# Mutating a minibinder against CbpM

The site on the bacterial chaperone modulatory protein CbpM posed a mixed chemical problem: a binder had to cover a nonpolar patch lying between an acidic loop and an arginine-rich helix. All structures and effects on binding described here were a prediction model's estimates, not measurements.

Target sequence: MEDDVLTGNIVGREDVLTVEELASACHAEVTWVAELIEVGILAERGHDRAAWRFCATDLVCARRAARLQRDFEASIETVAVMLDLLNEIDRLRERLRRAGLDVDD

Starting binder sequence: SRDRIRLVLDVMNNVEDDDEQDRMIDLILGMPDEEVERHARAIEAAGPAGLERFLRYLRRLLQ

Predicted starting complex, target first:
């Protein structure tokens, strides 16, 4: 029986990745993750990169940012706006679904 | 727990189509914690076969 299962990360913290793991999951460098924080795509989390931890929502935001930047060859600042708009679309779709209006596709 | 992150990473690492991947991830983000834990445990117990069953389950939800 394993005491704690750790895939090279901090034991005991639930649903978190290190900055290196997040960068790897996005096929990017740690400095790119720092850019995501700088422009506000990811929340601020202090000065010590070795202590940064990222949850599932951070991973999805970073992945979407990487794809938008690749697909549109967009600046990171433009990607931040795109992500805000996509989040708003998701919120609006959820409100419509709750009101019984299937507005999909 | 790292269960939700593990499931998301499993999809990212094993589903090539970007649109299908995004839709599967959205399903995982919307799952209750207890459901996430059940899936994570099932994959852990069965290895690659468990992962394949989970991916097939997600595909059915998308249809």
């Amino acid at each position: 029986m394993e005491d704690d299962v750790l895939t090279g990360n901090i034991v005991g913290r639930e649903d978190v990745l290190t900055v290196e793991e997040l960068a790897s999951a996005c096929h990017a460098e740690v400095t790119w993750v720092a850019e995501l924080i700088e422009v506000g795509i990811l929340a601020e989390r202090g000065h010590d990169r070795a202590a940064w931890r990222f949850c599932a929502t951070d991973l999805v935001c970073a992945r979407r940012a990487a794809r938008l930047q690749r697909d549109f060859e967009a600046s990171i600042e433009t990607v931040a706006v795109m992500l805000d708009l996509l989040n708003e679309i998701d919120r609006l779709r959820e409100r419509l679904r709750r009101a019984g209006l299937d507005v999909d596709d | 727990s790292r269960d939700r992150i593990r499931l998301v990473l499993d999809v990212m690492n094993n589903v090539e189509d970007d649109d299908e991947q995004d839709r599967m991830i959205d399903l995982i983000l919307g799952m209750p914690d207890e459901e996430v834990e059940r899936h994570a445990r099932a994959i852990e117990a069965a290895g690659p076969a468990g992962l394949e069953r989970f991916l097939r389950y997600l595909r059915r939800l998308l249809q």

At the start, binder Arg2 hydrogen-bonded to the backbone of target Val16 and formed a salt bridge with target Glu21. On the binder's first helix, Ile5 rested against target Asp15, Val16, Leu17 and Ala56, while Leu9 and Met12 met target Leu59. On its second helix, Ile25 covered target Val60, and Asp18 and Asp22 paired with target Arg67. Each variant was made from the current lead, initially this design, and its mutations were kept only if it took over that role.

## Arg2Lys/Ile5Leu/Asp18Leu/Ile25Lys

Following Arg2Lys/Ile5Leu/Asp18Leu/Ile25Lys, the binder was predicted to bind far less tightly. It could not be placed reliably, leaving the new contacts unknown. Leucine could not reproduce the salt bridge from binder Asp18 to target Arg67, and binder Lys25 introduced charge where isoleucine had covered target Val60. Both were plausible costs.

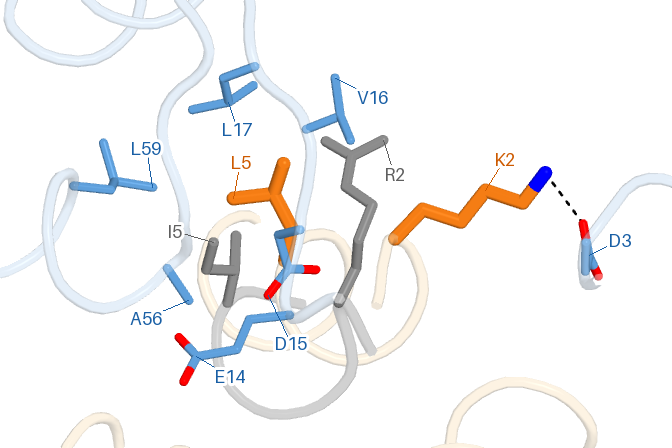
Ile5Leu and Arg2Lys are shown with old side chains in gray, new ones in orange, and target residues including Asp15, Val16 and Leu17 in blue. Dashes in these pictures mark polar contacts in a single prediction; a bond that most other predictions lack is treated as absent in the text.

## Asp18Ile/Gln21Arg

The model suggested that Asp18Ile/Gln21Arg left affinity lower than before. The binder shifted, its Ile18 and Arg21 only grazed target His27, and its Leu9 left target Leu59. Losing the Asp18 bridge to target Arg67 while adding positive charge probably made the second helix a poorer match for the target's arginines.

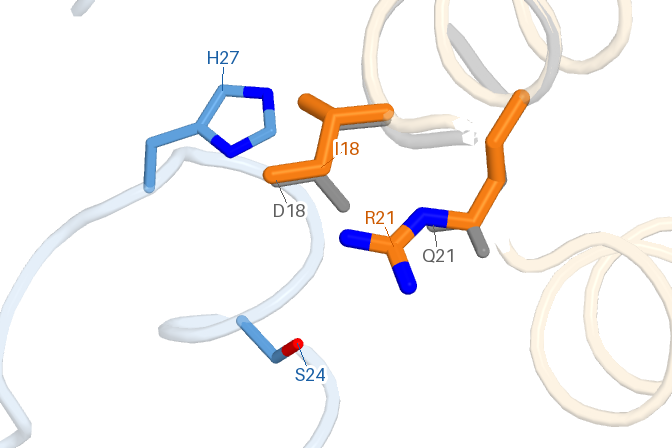
Asp18Ile and Gln21Arg appear with target Ser24 and His27, the old binder superimposed on the new pose.

## Ser1Arg/Ile5Trp

The Ser1Arg/Ile5Trp variant lost much of its predicted affinity. No dependable binding mode emerged. Binder Ser1 had only brushed target Glu14 and Asp15, whereas binder Ile5 had been closely surrounded, so the bulk of tryptophan seemed the likelier cause.

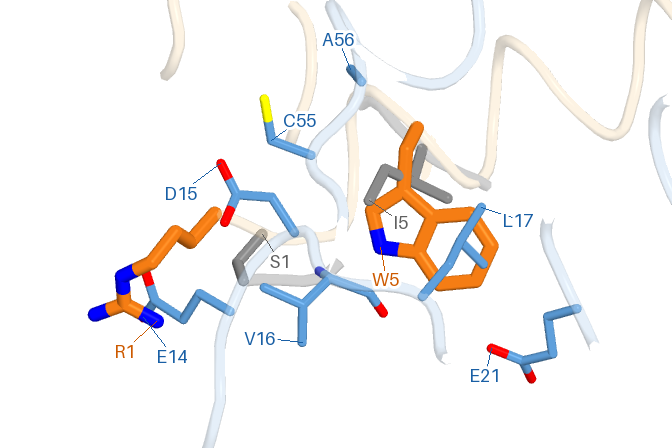
Ile5Trp and Ser1Arg are overlaid on the earlier pose beside target Glu14, Asp15, Leu17 and Ala56.

## Ser1Asn/Leu29Ala

For Ser1Asn/Leu29Ala, the computed verdict was a severely impaired binder. Its placement was uncertain. Binder Ser1 had lightly touched the acidic loop, and binder Leu29, on the second helix, had skimmed target Ala56 and Val60. Such marginal contacts did not explain so large a loss.

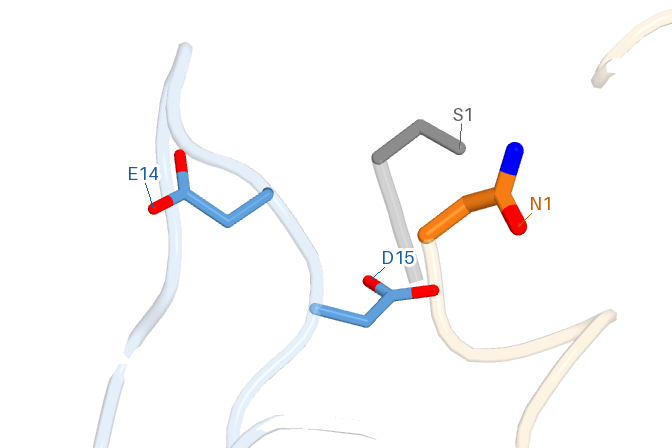
Ser1Asn is shown with target Glu14 and Asp15.

## Val8Phe/Leu9Tyr

The binding prediction for Val8Phe/Leu9Tyr was a large loss. Both first-helix residues had faced target Leu59, with binder Val8 making only light contact. The aromatic replacements may together have crowded this surface, although the modelled complex was too uncertain to confirm it.

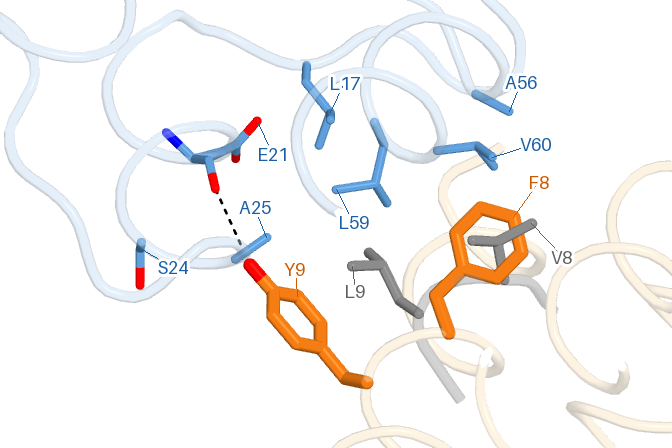
Leu9Tyr and Val8Phe appear with target Leu17, Ala25, Leu59 and Val60.

## Arg2Glu/Val8Ala

After Arg2Glu/Val8Ala, the binder was expected to bind far less tightly. No reliable orientation was found. Reversing the charge of binder Arg2 would turn attraction to target Glu21 into repulsion, while binder Ala8 would offer less nonpolar surface to target Leu59 and Val60.

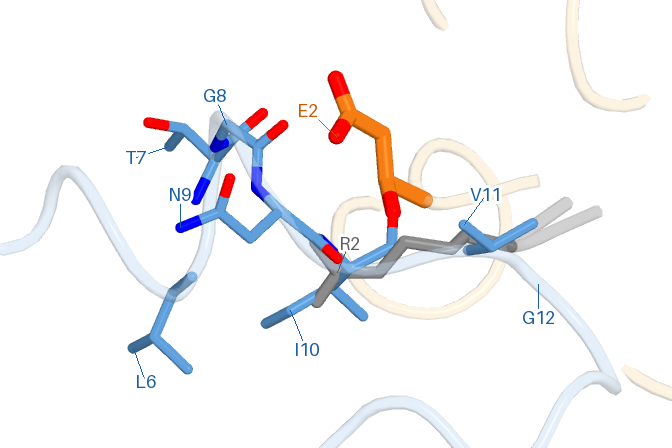
Arg2Glu is shown with target residues Leu6 through Gly12.

## Ile5Val/Asp18Leu/Ile25Arg/Glu44Asn

The model put affinity far lower with Ile5Val/Asp18Leu/Ile25Arg/Glu44Asn. The new interface was unresolved. Likely costs included trimming binder Ile5, removing an acidic partner of target Arg67 and adding an arginine opposite a basic helix. Binder Glu44, on the third helix, had made no lasting target contact.

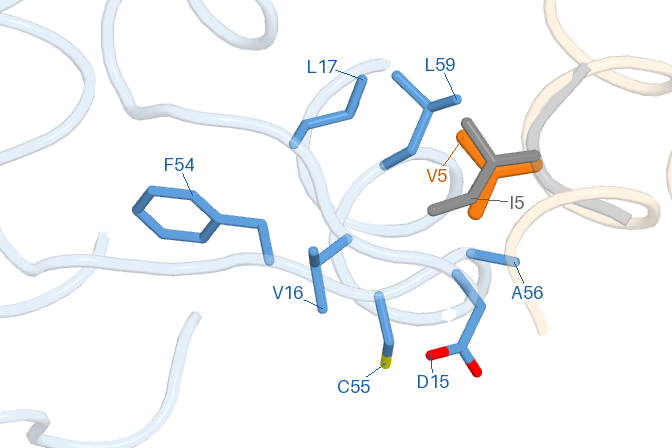
Ile5Val is overlaid on the earlier pose among target Asp15, Val16, Leu17 and Ala56.

## Ile5Tyr/Leu9Phe

The Ile5Tyr/Leu9Phe variant suffered a large drop in predicted affinity. The model could not settle on a bound arrangement. Rigid rings replaced aliphatic side chains that had fitted against target Leu17, Ala56 and Leu59, suggesting that shape mattered as well as hydrophobicity.

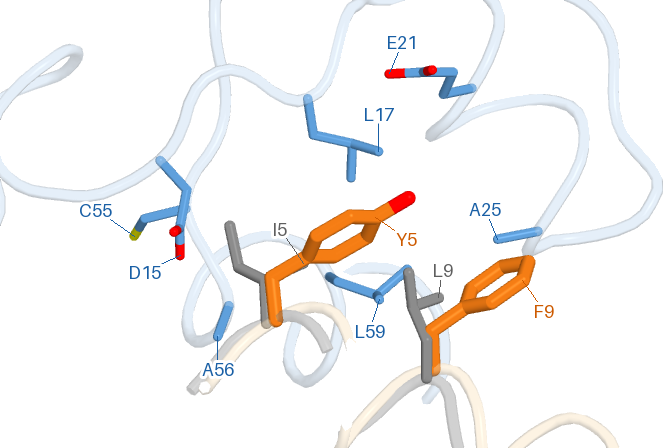
Ile5Tyr and Leu9Phe appear with target Leu17, Ala56 and Leu59.

## Ile5Arg/Ile25Leu

Ile5Arg/Ile25Leu was predicted to give a greatly impaired binder. Its contacts could not be trusted. Binder Leu25 preserved the nonpolar character that had faced target Val60, so suspicion fell mainly on binder Arg5, whose charge would be costly to bury against target Leu17 and Ala56.

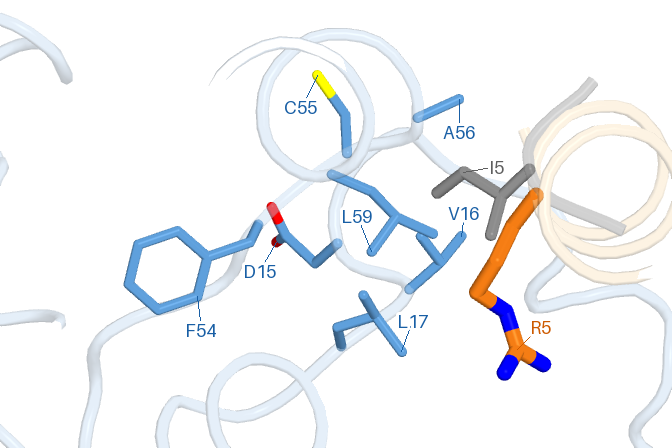
Ile5Arg is shown with target Asp15, Val16, Leu17 and Ala56.

## Val8Leu/Gln21Glu

The binding prediction for Val8Leu/Gln21Glu was a large gain. Binder Leu8 lay against target Ala56, Leu59 and Val60, a patch that valine had scarcely reached. Binder Glu21 formed salt bridges with target Arg63 and Arg67, whereas the neutral glutamine had lacked a steady partner. Added packing, complementary charge or both could have been responsible, and the variant became the current lead.

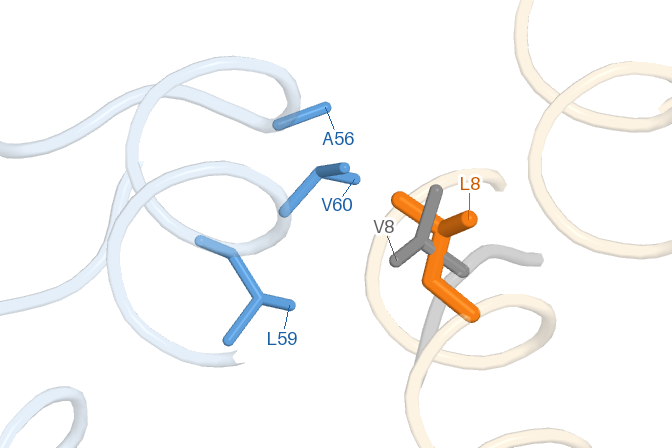
Val8Leu appears with target Ala56, Leu59 and Val60.

## Asp3His/Met12Ser/Glu21Met/Asp26His

Following Asp3His/Met12Ser/Glu21Met/Asp26His, the binder was predicted to bind far less tightly than the current lead. Binder position 3 lost its backbone hydrogen bond to target Asp15, and positions 21 and 26 lost their salt bridges to the target's arginines. Binder Met12 had spanned target Leu59, Val60 and Arg63, but the small serine sat by target Ala25 and His27 in a shifted pose. Removing nonpolar and charged anchors together probably let the binder slide.

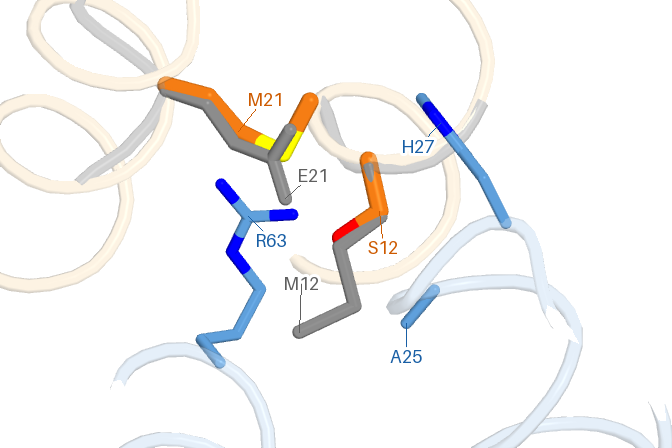
Met12Ser and Glu21Met appear with target Ala25, His27 and Arg63, the old binder superimposed on the new pose.

## Ser1Asn/Asp3His/Ile5Tyr/Asp22Tyr

The model suggested that Ser1Asn/Asp3His/Ile5Tyr/Asp22Tyr left affinity much lower. Binder Tyr5 found room and hydrogen-bonded to the backbone of target Phe54 and Ala56, while binder Asn1 stayed peripheral. However, binder positions 3 and 5 lost their backbone bonds to target Asp15, and position 22 exchanged a salt bridge with target Arg67 for packing against Arg64. The new contacts apparently failed to offset these losses.

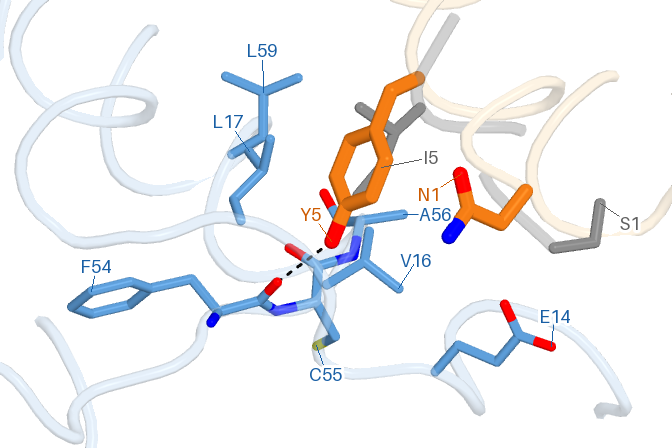
Ile5Tyr and Ser1Asn are shown with target Glu14, Leu17, Phe54 and Ala56.

## Ser1Ile/Leu8Tyr/Met12Thr/Asp26Tyr

The Ser1Ile/Leu8Tyr/Met12Thr/Asp26Tyr variant lost a great deal of computed affinity. No credible placement remained. Binder Leu8 and Met12 had both covered target Leu59 and Val60, and a bulky tyrosine and short threonine probably fitted poorly there. Binder Tyr26 also lacked the charge to pair with target Arg64.

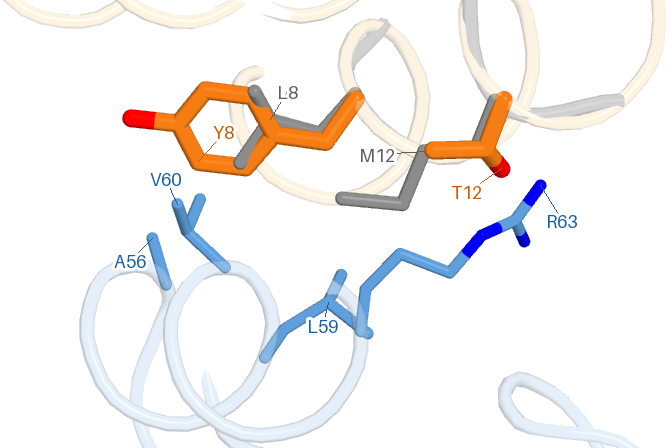
Leu8Tyr and Met12Thr are overlaid on the earlier pose beside target Leu59, Val60 and Arg63.

## Leu8Val/Ile25Gln

For Leu8Val/Ile25Gln, the computed verdict was an improved binder. The restored binder Val8 still met target Leu59 and Val60, while binder Arg4 took over contact with target Ala56. Binder Gln25, though polar, kept contact with target Val60. Nearby, binder Glu21 settled against target Arg63, and binder Asp22 gained a backbone hydrogen bond to target Arg64.

Binder Ile5 lost its hold on target Asp15, as did binder Met12 on target Val60, but better seating of the second helix may have outweighed this. The variant became the current lead, indicating that leucine at binder position 8 was dispensable in this setting.

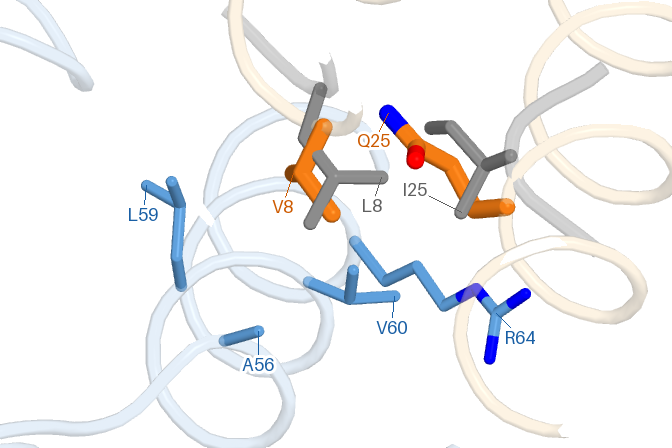
Leu8Val and Ile25Gln appear with target Ala56, Leu59, Val60 and Arg64.

## Asp10Tyr/Asp18Glu/Pro48Glu/Gln63Ala

The binding prediction for Asp10Tyr/Asp18Glu/Pro48Glu/Gln63Ala was a gain. Of these binder positions, only 18 steadily touched the target. The longer glutamate kept the packing and backbone bond to target Arg67 and the salt bridge to target Arg70, but lost the Arg67 bridge and stayed near the like-charged target Asp71. Elsewhere, binder Ser1 and Ile5 gained backbone hydrogen bonds to target Asp15. These may have helped, but the contacts singled out no mutation as the cause. All four were carried forward into the current lead.

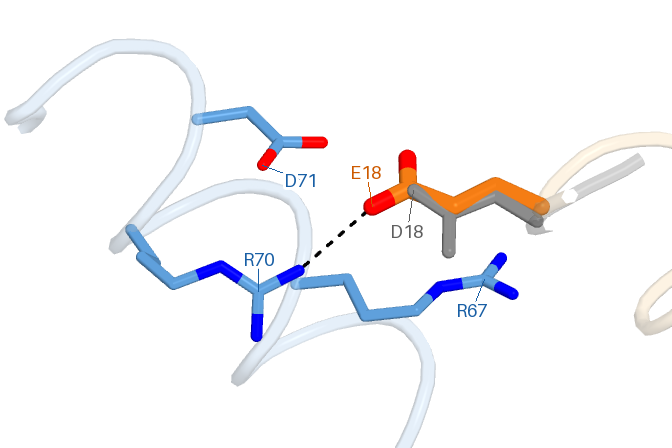
Asp18Glu is shown with target Arg67, Arg70 and Asp71.

## Val8Leu/Asp26Arg

After Val8Leu/Asp26Arg, the binder was expected to bind far less tightly. Binder Leu8 again reached target Ala56, but position 26 lost its salt bridge to target Arg64, and binder Glu21 and Asp22 lost packing against the basic helix. Because Leu8 had been tolerated earlier, the charge reversal was the more probable cause.

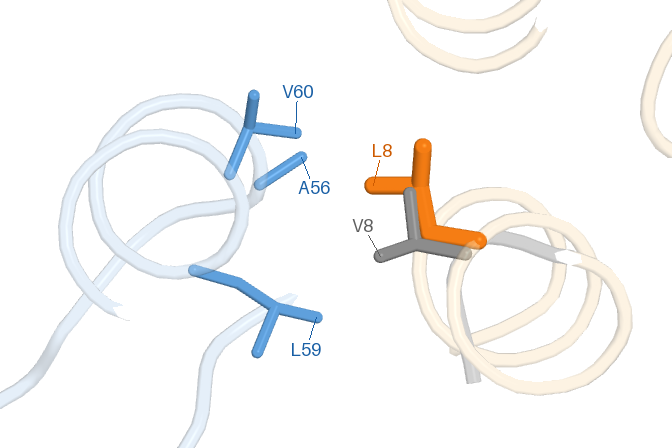
Val8Leu is shown with target Ala56, Leu59 and Val60.

## Glu21Leu/Gln25His

The model put affinity lower with Glu21Leu/Gln25His. Binder Leu21 and His25 still lay against target Arg63 and Val60, respectively, but leucine could not keep the salt bridges to target Arg63 and Arg67. Binder Glu18 and Asp19 paired with target Arg67 instead, which perhaps cushioned the loss.

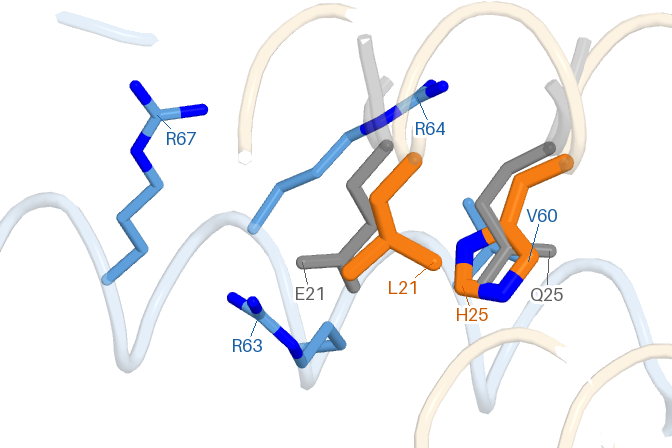
Gln25His and Glu21Leu appear with target Val60, Arg63, Arg64 and Arg67.

## Leu9Tyr/Asp26Asn

The Leu9Tyr/Asp26Asn variant lost predicted affinity. Binder Tyr9 kept contact with target Leu59 and reached target Ala25, but binder Ser1 and Ile5 lost their backbone bonds to target Asp15. Neutral binder Asn26 no longer engaged target Arg64. Either a disturbed first helix or the missing charge could have explained the decline.

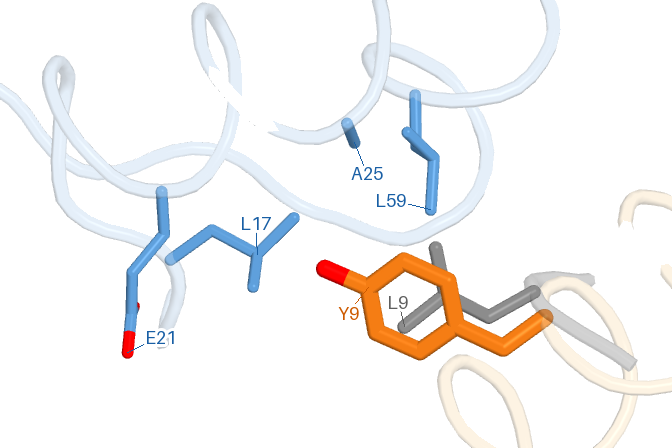
Leu9Tyr is shown with target Leu17, Glu21, Ala25 and Leu59.

## Final design and the preferences of the site

The best design came from the Asp10Tyr/Asp18Glu/Pro48Glu/Gln63Ala variant, which also carried Gln21Glu/Ile25Gln. It was predicted to bind far better than the starting binder, through a confidently modelled interface.

Final binder sequence: SRDRIRLVLYVMNNVEDEDEEDRMQDLILGMPDEEVERHARAIEAAGEAGLERFLRYLRRLLA

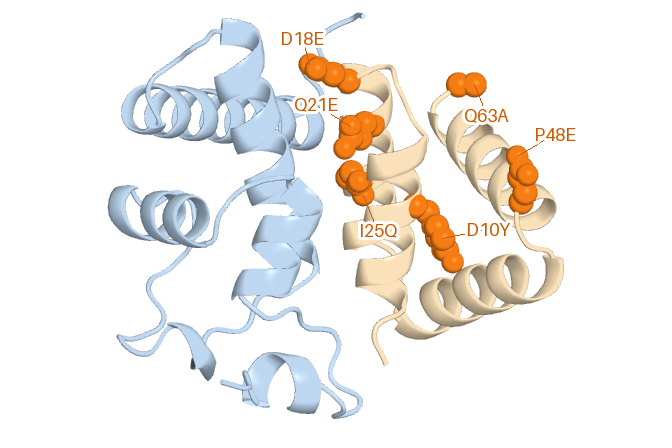
The final complex is shown with the target in pale blue, the binder in pale orange and side chains that differ from the start as orange spheres.

The predictions favored aliphatic or flexible nonpolar side chains on the binder's first helix, with Ile5, Val8, Leu9 and Met12 covering target Leu17, Ala56, Leu59 and Val60. Leucine was also tolerated at binder position 8. At the acidic end of the site, binder Arg2 paired with target Glu21, and the nearby binder backbone hydrogen-bonded to target Asp15.

On the second helix, the predictions favored acids, with binder Glu18, Glu21, Asp22 and Asp26 facing target Arg63, Arg64, Arg67 and Arg70. Uncharged binder Gln25 and Leu29 completed the cover over target Val60.

Because mutations always came in groups, these preferences remained inferences. The predictions argued against aromatic rings at binder positions 5, 8 and 9, positive charge at 5 or 25, shortening Met12 or Leu29, reversing the charge of Arg2, and neutralizing or reversing the acids that faced the target's arginines.